# Mutations in a minibinder against a Streptomyces acyl carrier protein

The target is an acyl carrier protein from an unclassified Streptomyces.

Target sequence: MTQSGWPDAFERIVRAHATALTDEDALEPQAALFDLGLDSLGMISLLVDVEVEFGVTLPQDALGAETFATPERLWNAVGAASHGE

Starting binder sequence: SDAEVNRATGAVLLPNIMAYVRGKLTLDEAASKAVEELKQFDRDFAIKVVKNLISGFEKKVEANKDHPNSPRGIAFTKIVEFNKEALKKLQA

A model of the two together, with the target as the first chain:
Amino acid sequence: MTQSGWPDAFERIVRAHATALTDEDALEPQAALFDLGLDSLGMISLLVDVEVEFGVTLPQDALGAETFATPERLWNAVGAASHGE
Amino acid sequence: SDAEVNRATGAVLLPNIMAYVRGKLTLDEAASKAVEELKQFDRDFAIKVVKNLISGFEKKVEANKDHPNSPRGIAFTKIVEFNKEALKKLQA
């Protein structure tokens, strides 16, 4: 777990798509990912990467720009989709 | 604008792409639905968005070519297929 409460794998994946974020910057839960270099291609590939990594399927109503606005919103969506055991 | 590109992608393309990737819609059904919904945007703008996604995801398919049957590889290939079909319908 990182200090922000998500796994290192999630942090690595998000940082790969938030290309304006430097290694020295913390990935804040409320960081505006689109201001950090997430673009339309990145939004789609980020979804694929988190679904593959965590073995989840985000519901159709979670597939919108609001879910990708911040790391916290995305992680909450991943957590909700993985719940059920 | 970047905001408008993100809205077209997030509101229209992403849900229909994933419906195809997940096998919930056929290629024709998903692309037709996306193209109908893209009519809310300027047609030349929609074409540019779709062309950019084709180019970007073709690079991801190539980068993943050693693992074409992996979940990532299959997803990227289907995303290219979807956007090529959508482009065809936009230009028809």

All structures and binding outcomes here are computed predictions, with no measurements behind them.

## F57Y+R72E

F57Y+R72E is predicted to bind much more weakly than its parent, the starting binder, and is dropped. In binder helix 4, Arg72 forms a salt bridge with target Asp49, whereas Glu72 puts a negative charge beside that carboxylate. In helix 3, Tyr57 keeps the phenylalanine's contacts with target Leu41, Ile44 and Ser45 and adds hydrogen bonding to the target backbone. Charge repulsion is a plausible cause, though burying the tyrosine hydroxyl may also carry a cost.

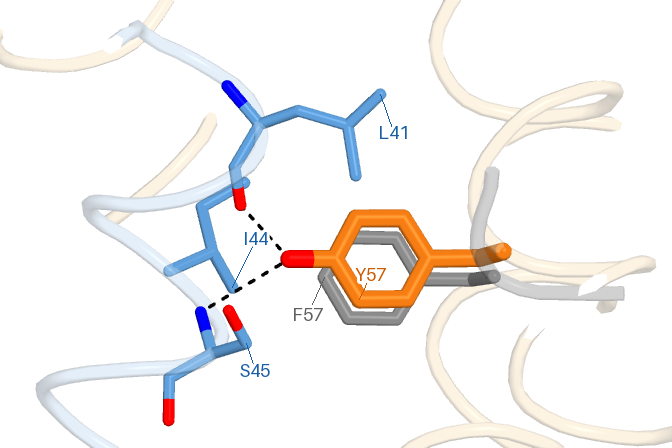
F57Y beside target Leu41, Ile44 and Ser45, with the old side chain in gray, the new one in orange and target residues in blue. Each close-up shows one of several predicted models, with close polar atoms joined by dashes; a bond that most other predictions lack is treated as absent in the text.

## P71R+R72Q

P71R+R72Q leaves predicted binding about the same, so the parent stays. In binder helix 4, Arg71 rests against target Val52 as the proline did. Gln72 also meets Val52 but gives up the salt bridge to target Asp49. That bridge appears dispensable, at least when a positive charge arrives at the neighboring position.

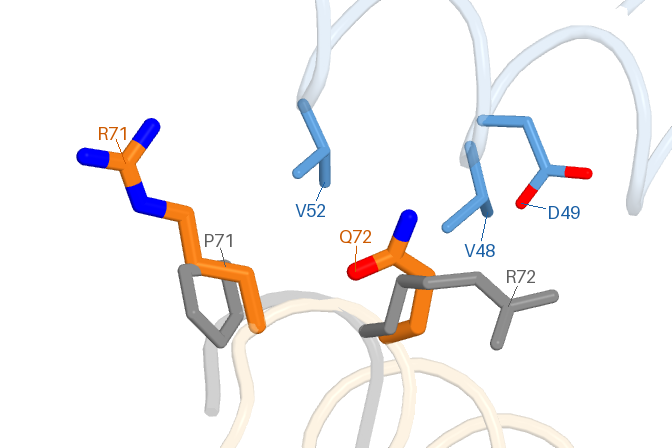
P71R and R72Q near target Val48, Asp49 and Val52.

## N6E+N52D

The N6E+N52D mutant is predicted to bind about as well as the parent and is not kept. In binder helix 1, Asn6 touches target Phe34 and Met43, while Glu6 retains only Phe34. Binder position 52, in helix 3, has no lasting contact with either side chain, although the adjacent Leu53 now reaches target Ser40. The lost and gained contacts may offset each other.

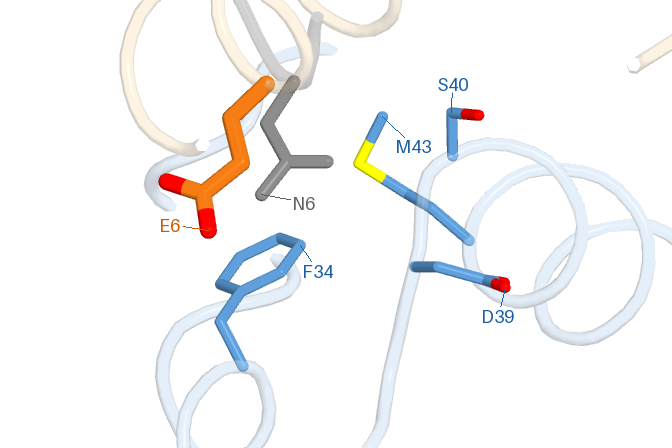
N6E with target Phe34, Asp39, Ser40 and Met43.

## R22I+F76Y

R22I+F76Y is predicted to diminish binding and is discarded. From binder helix 1, Arg22 forms a salt bridge with target Glu51, hydrogen-bonds to the Leu58 backbone and lies against Thr57. The shorter, nonpolar isoleucine keeps only the Thr57 contact. In binder helix 4, Tyr76 stays on target Val48 and adds a hydrogen bond to Asp49. Losing the arginine's polar interactions probably outweighs that gain, but neither mutation is tested alone.

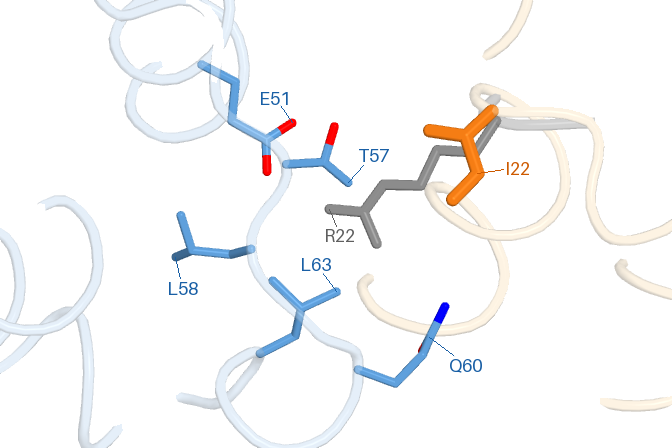
R22I among target Glu51, Thr57, Leu58 and Gln60.

## L14I+F76H

With L14I+F76H, predicted binding is essentially unchanged, and the parent remains. Leu14, in binder helix 1, sits in a hydrophobic patch formed by target Met43, Ile44, Leu47, Leu63 and Phe68. Isoleucine loses Leu47 and Phe68, and binder His76 only grazes target Val48. Meanwhile, binder Leu53 gains contact with target Ser40, and binder Lys60 hydrogen-bonds to target Ser45. An aliphatic residue of the same size seems acceptable in the patch, perhaps helped by these gains.

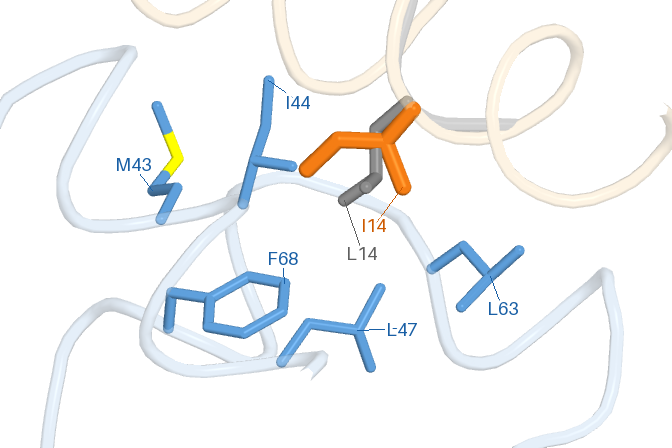
L14I against target Met43, Ile44, Leu47, Leu63 and Phe68.

## L14W+A19R

L14W+A19R is predicted to diminish binding sharply and is rejected. Binder Trp14 touches all of the leucine's partners plus target Gly64, while Arg19, also in helix 1, skims target Gln60 as the alanine did. Elsewhere, binder Asn6, Thr9 and Lys60 lose target Phe34, Met43 and Leu41, respectively, although Lys60 gains a hydrogen bond to target Ser45. The bulky indole may fit only by pushing other parts of the interface apart.

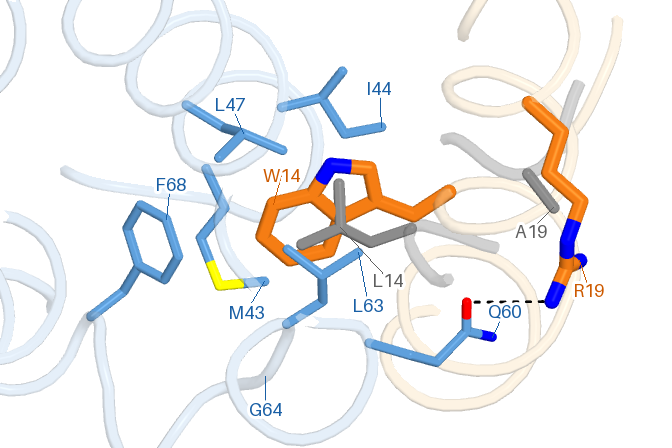
L14W and A19R with target Met43, Ile44, Leu47, Gln60, Leu63, Gly64 and Phe68.

## G10R+F57V

G10R+F57V is predicted to bind much like the parent and is not carried forward. In binder helix 1, Gly10 hardly reaches the target, whereas Arg10 lies along target Met43 and Gly64, hydrogen-bonds to the Gly64 backbone and forms a salt bridge with Glu66. Binder Val57 surrenders nearly all of the phenylalanine's packing, and binder Lys60 loses target Leu41 and Ser45. Gains around helix 1 may cancel losses around helix 3.

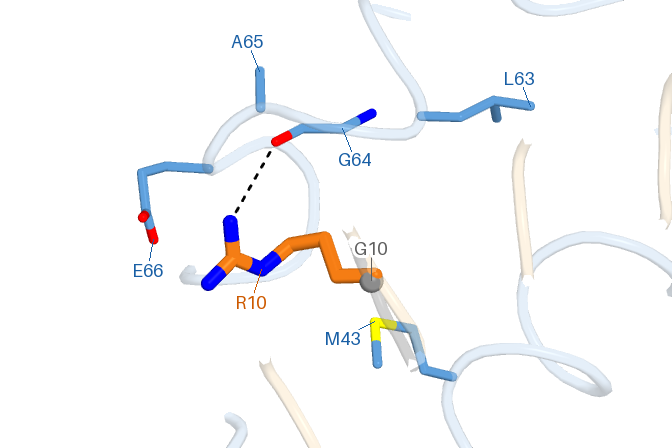
G10R near target Met43, Gly64, Ala65 and Glu66.

## V5L+P71A

V5L+P71A has little effect on predicted binding, so the parent is retained. In binder helix 1, the longer Leu5 settles against target Ser40, which valine only brushed. Binder Ala71 preserves the proline's contact with target Val52, suggesting that this contact does not need the proline ring.

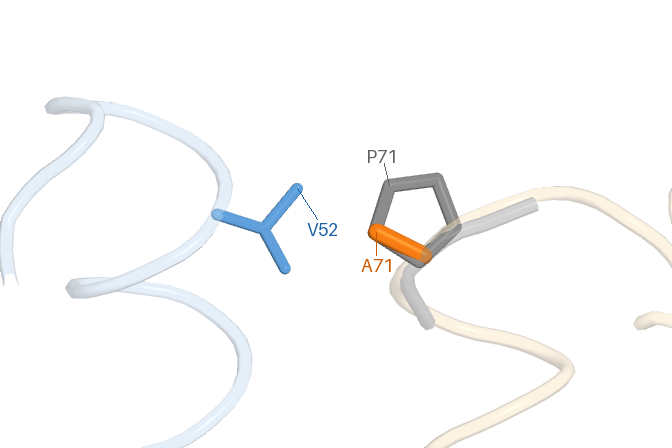
P71A beside target Val52.

## L14F+F57L

The L14F+F57L mutant is predicted to bind more weakly and is set aside. Binder Phe14 stays in the hydrophobic patch but loses target Leu47, and binder Leu57 holds target Leu41 without reaching Ile44 or Ser45. Contacts along helix 1 also shift: binder Asn6 trades target Phe34 for hydrogen bonds to Ser40, and binder Thr9 leaves target Ser40 and Met43. An aromatic ring at position 14 may reseat the helix, though the smaller residue at 57 could contribute.

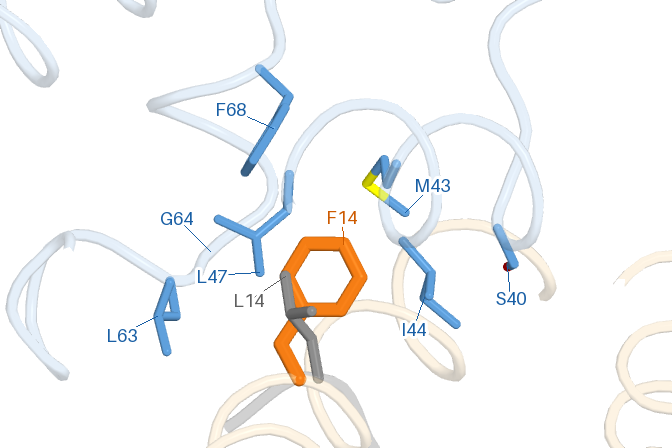
L14F among target Met43, Ile44, Leu47, Leu63 and Phe68.

## T9D+L14Y

T9D+L14Y is predicted to bind far more weakly, and the parent stands. Binder Thr9 contacts target Ser40, Met43 and Ile44, but Asp9 finds no stable partner. Binder Tyr14 hydrogen-bonds to the backbone of target Met43 and loses Leu47. A carboxylate and a large, hydroxyl-bearing ring probably suit this mostly nonpolar surface poorly, although their effects cannot be separated.

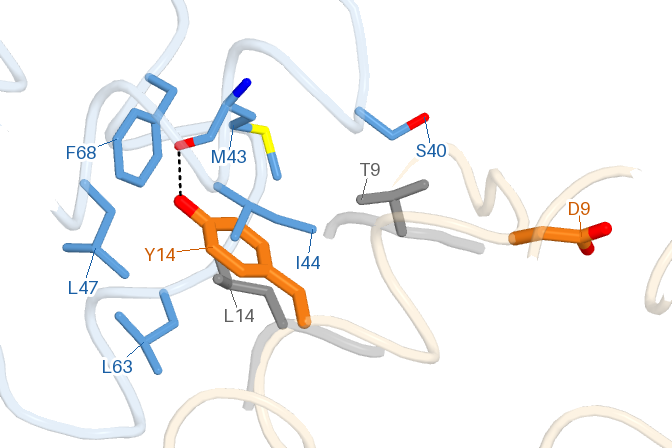
T9D and L14Y with target Ser40, Met43, Ile44, Leu47, Leu63 and Phe68.

## N6L+A46V

N6L+A46V is predicted to boost binding and becomes the new parent. Binder Leu6 gives up the asparagine's contacts with target Phe34 and Met43, and its backbone hydrogen-bonds to target Ser40. Binder Arg7 takes over Phe34 and binder Leu53 reaches Ser40, while binder Thr9 loses its packing. Val46, in binder helix 3, makes no lasting target contact. The start of helix 1 may be seated better, or the valine may act through the binder's fold, but the contacts do not settle which.

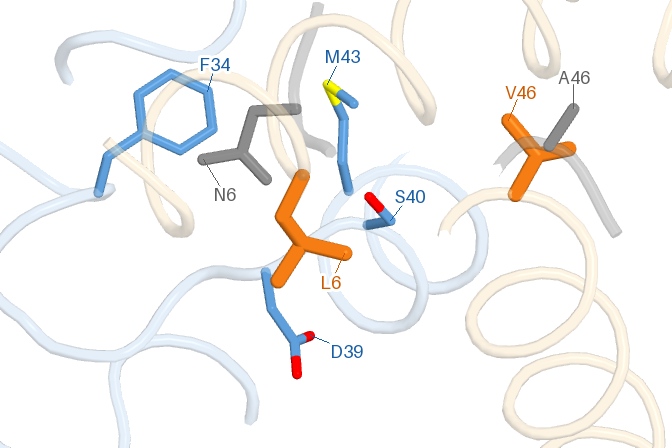
N6L and A46V, shown with target Phe34, Asp39, Ser40 and Met43.

## L6T+G56Y

Relative to the new parent, L6T+G56Y is predicted to diminish binding greatly, and it is dropped. Binder Thr6 loses the backbone hydrogen bond to target Ser40. In binder helix 3, Tyr56 presses against target Leu41, which the glycine scarcely met, but binder Leu53, Phe57 and Lys60 lose target Ser40, Leu41 and Ser45, respectively. The new ring may crowd out its neighbors, and the β-branched threonine may also suit helix 1 less well.

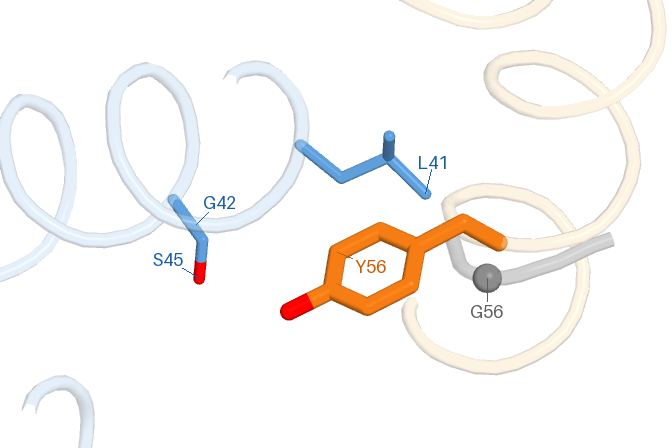
G56Y next to target Leu41, Gly42 and Ser45.

## V5I+R7Q

Predicted binding holds steady with V5I+R7Q, which is not adopted. In this parent, binder position 5 has no consistent target contact as either valine or isoleucine. Binder Gln7 keeps the arginine's contact with target Phe34 and loses Ala65, so lying against the phenyl ring does not appear to require a positive charge.

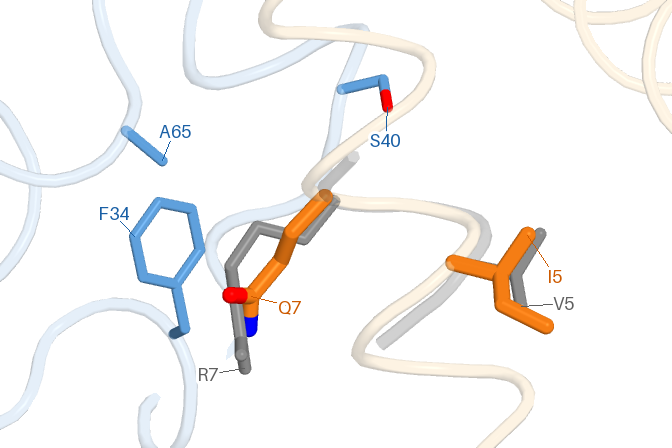
V5I and R7Q with target Phe34, Ser40 and Ala65.

## L6D+A11L

L6D+A11L is predicted to bind more tightly and becomes the parent, with Val46 carried along. Binder Asp6 hydrogen-bonds to both the backbone and side chain of target Ser40, despite sitting near the like charge of target Asp39. In helix 1, Leu11 fits against target Met43, Gly64 and Ala65, where alanine made only glancing contact, and binder Leu14 gains contact with Met43. Carboxylates are good partners for backbone amides at the start of a helix, where Ser40 lies, and leucine covers more nonpolar surface than alanine. Either or both may explain the gain.

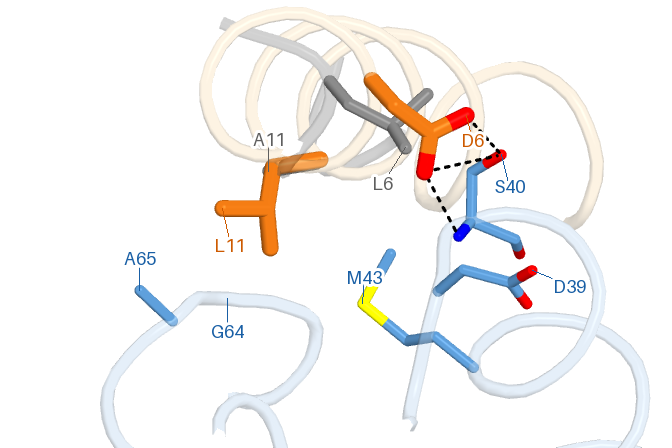
L6D and A11L beside target Asp39, Ser40, Met43, Gly64 and Ala65.

## R7Q+I74T

R7Q+I74T is predicted to bind on a par with the parent, which stays in place. Binder Gln7 again preserves the contact with target Phe34, supporting the idea that charge matters little here. Position 74, in binder helix 4, has no persistent target contact before or after the mutation.

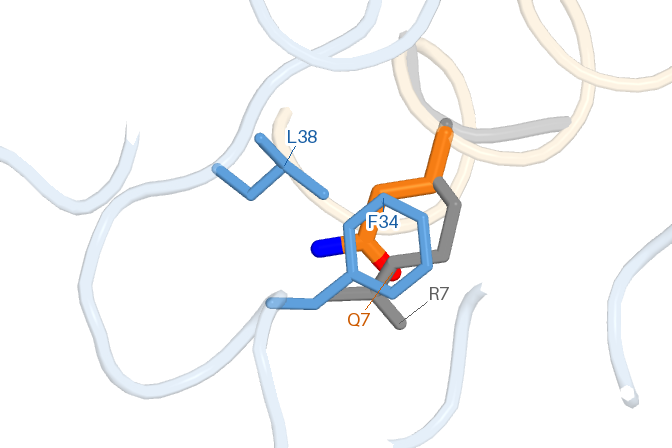
R7Q near target Phe34 and Leu38.

## P71D+F76H

P71D+F76H makes no appreciable difference to predicted binding and is not kept. Binder Asp71 and His76 only brush target Val52 and Val48, respectively, where proline and phenylalanine sat closely, and binder Leu53 loses target Ser40. Since both helix 4 contacts loosen without an evident penalty, they probably contribute little.

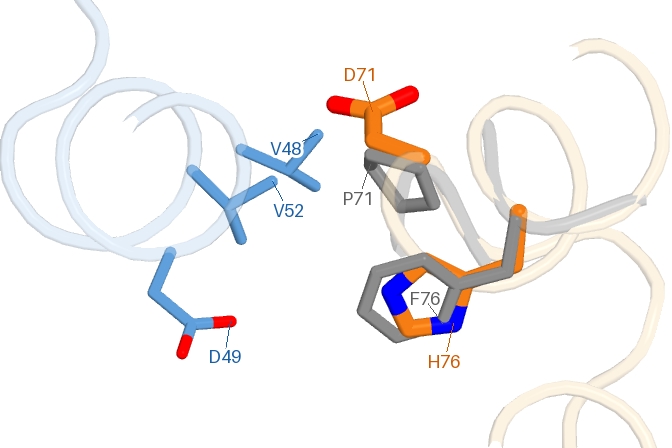
P71D and F76H facing target Val48, Asp49 and Val52.

## I17F+R72K

The I17F+R72K mutant is predicted to bind more weakly and is discarded. Binder Lys72 retains the salt bridge to target Asp49 and the contact with Val52. In binder helix 1, Phe17 touches target Ile44 as isoleucine did, but nearby binder Leu14 loses target Met43. The larger ring may disturb the hydrophobic patch, although such similar contacts explain the result only weakly.

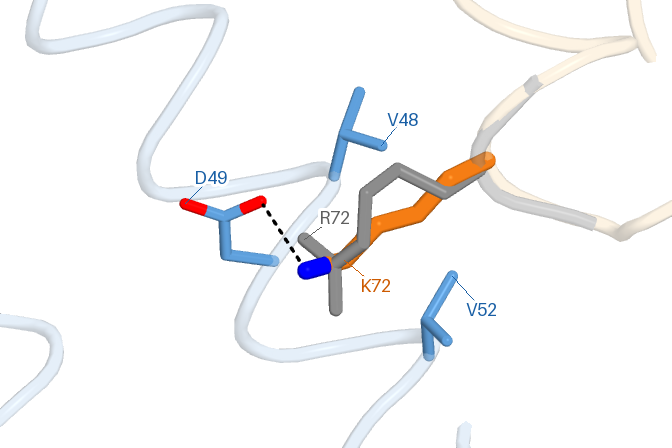
R72K with target Val48, Asp49 and Val52.

## D6E+F57L

D6E+F57L leaves predicted binding roughly level, and the parent is kept. Binder Glu6 maintains the hydrogen bonds to target Ser40 and adds one from its own backbone, while remaining near target Asp39. Binder Leu57 loses target Ile44 and Ser45, but binder Ile79 and Phe76 pick up those residues. Leucine thus seems tolerable at 57 when other contacts compensate, which hints that Phe14 is the larger problem in L14F+F57L.

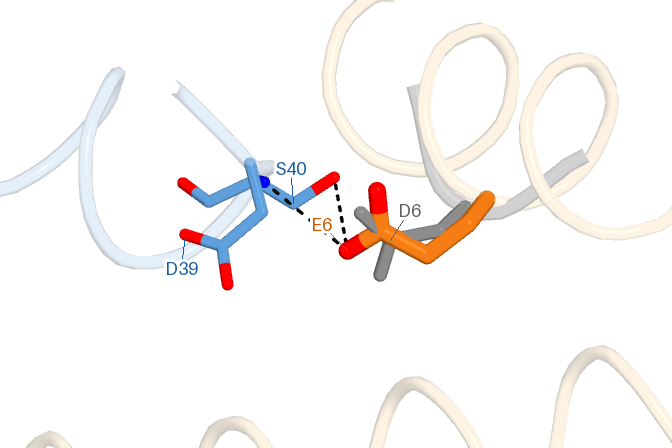
D6E beside target Asp39 and Ser40.

## F57W+F76W

F57W+F76W is predicted to diminish binding and is not adopted. Binder Trp57 keeps target Leu41 and Ile44 and hydrogen-bonds to Ser45, while binder Trp76 spans target Ser45 and Val48. However, binder Leu53 loses target Ile44, binder Lys60 loses target Ser45, and binder Arg22 loses a hydrogen bond to target Gln60. Two indoles converging on the same target helix may be too bulky for the surrounding contacts to hold.

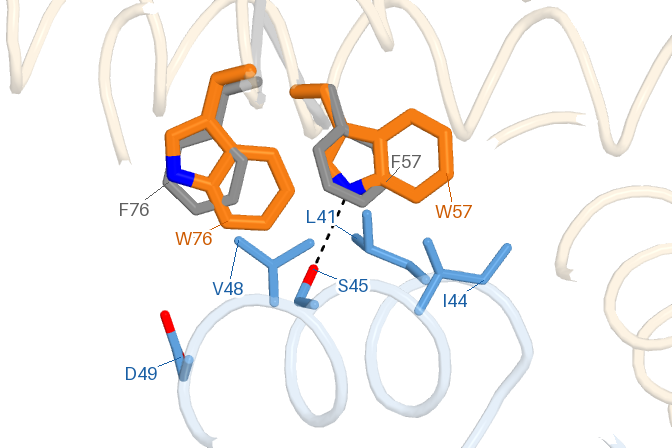
F57W and F76W along target Leu41, Ile44, Ser45, Val48 and Asp49.

## The resulting design: N6D+A11L+A46V

The best design overall is the L6D+A11L mutant, which differs from the starting binder by N6D+A11L+A46V and is predicted to bind much more tightly than it.

Final binder sequence: SDAEVDRATGLVLLPNIMAYVRGKLTLDEAASKAVEELKQFDRDFVIKVVKNLISGFEKKVEANKDHPNSPRGIAFTKIVEFNKEALKKLQA

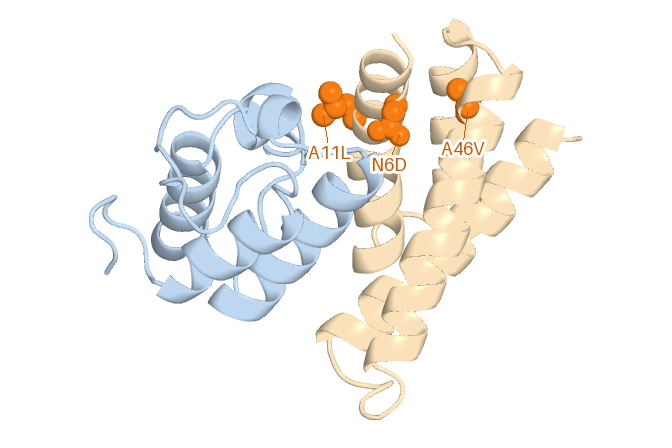
The final complex, with the target in pale blue, the binder in pale orange and side chains that differ from the start as orange spheres.

## What this target wants from a binder

The predictions favor medium-sized nonpolar side chains on binder helix 1. Leu14, Ile17 and Met18 cover the patch formed by target Met43, Ile44, Leu47, Leu63 and Phe68, and binder Leu11 extends that cover to target Gly64 and Ala65. Polar interactions flank this core. Aspartate or glutamate at binder position 6 hydrogen-bonds to target Ser40, and binder Arg22 engages target Glu51 and the Leu58 backbone.

On helix 3, the favored design places Leu53 and Phe57 over target Leu41 and Ile44, with smaller nonpolar residues at 57 tolerated alongside gains elsewhere. Helix 4 appears more permissive: position 71 accepts varied side chains and 76 accepts histidine. Binder Arg72 pairs with target Asp49, though glutamine serves about as well when position 71 is arginine.

Because every mutant carries two mutations, the individual warnings are inferences. The predictions disfavor aromatic residues at binder position 14, acidic residues at 9 or 72, loss of Arg22, and added bulk at 17, 56, or 57 and 76 together. They favor side chains that fit the available space, since a larger one often gains contacts of its own while its neighbors lose theirs.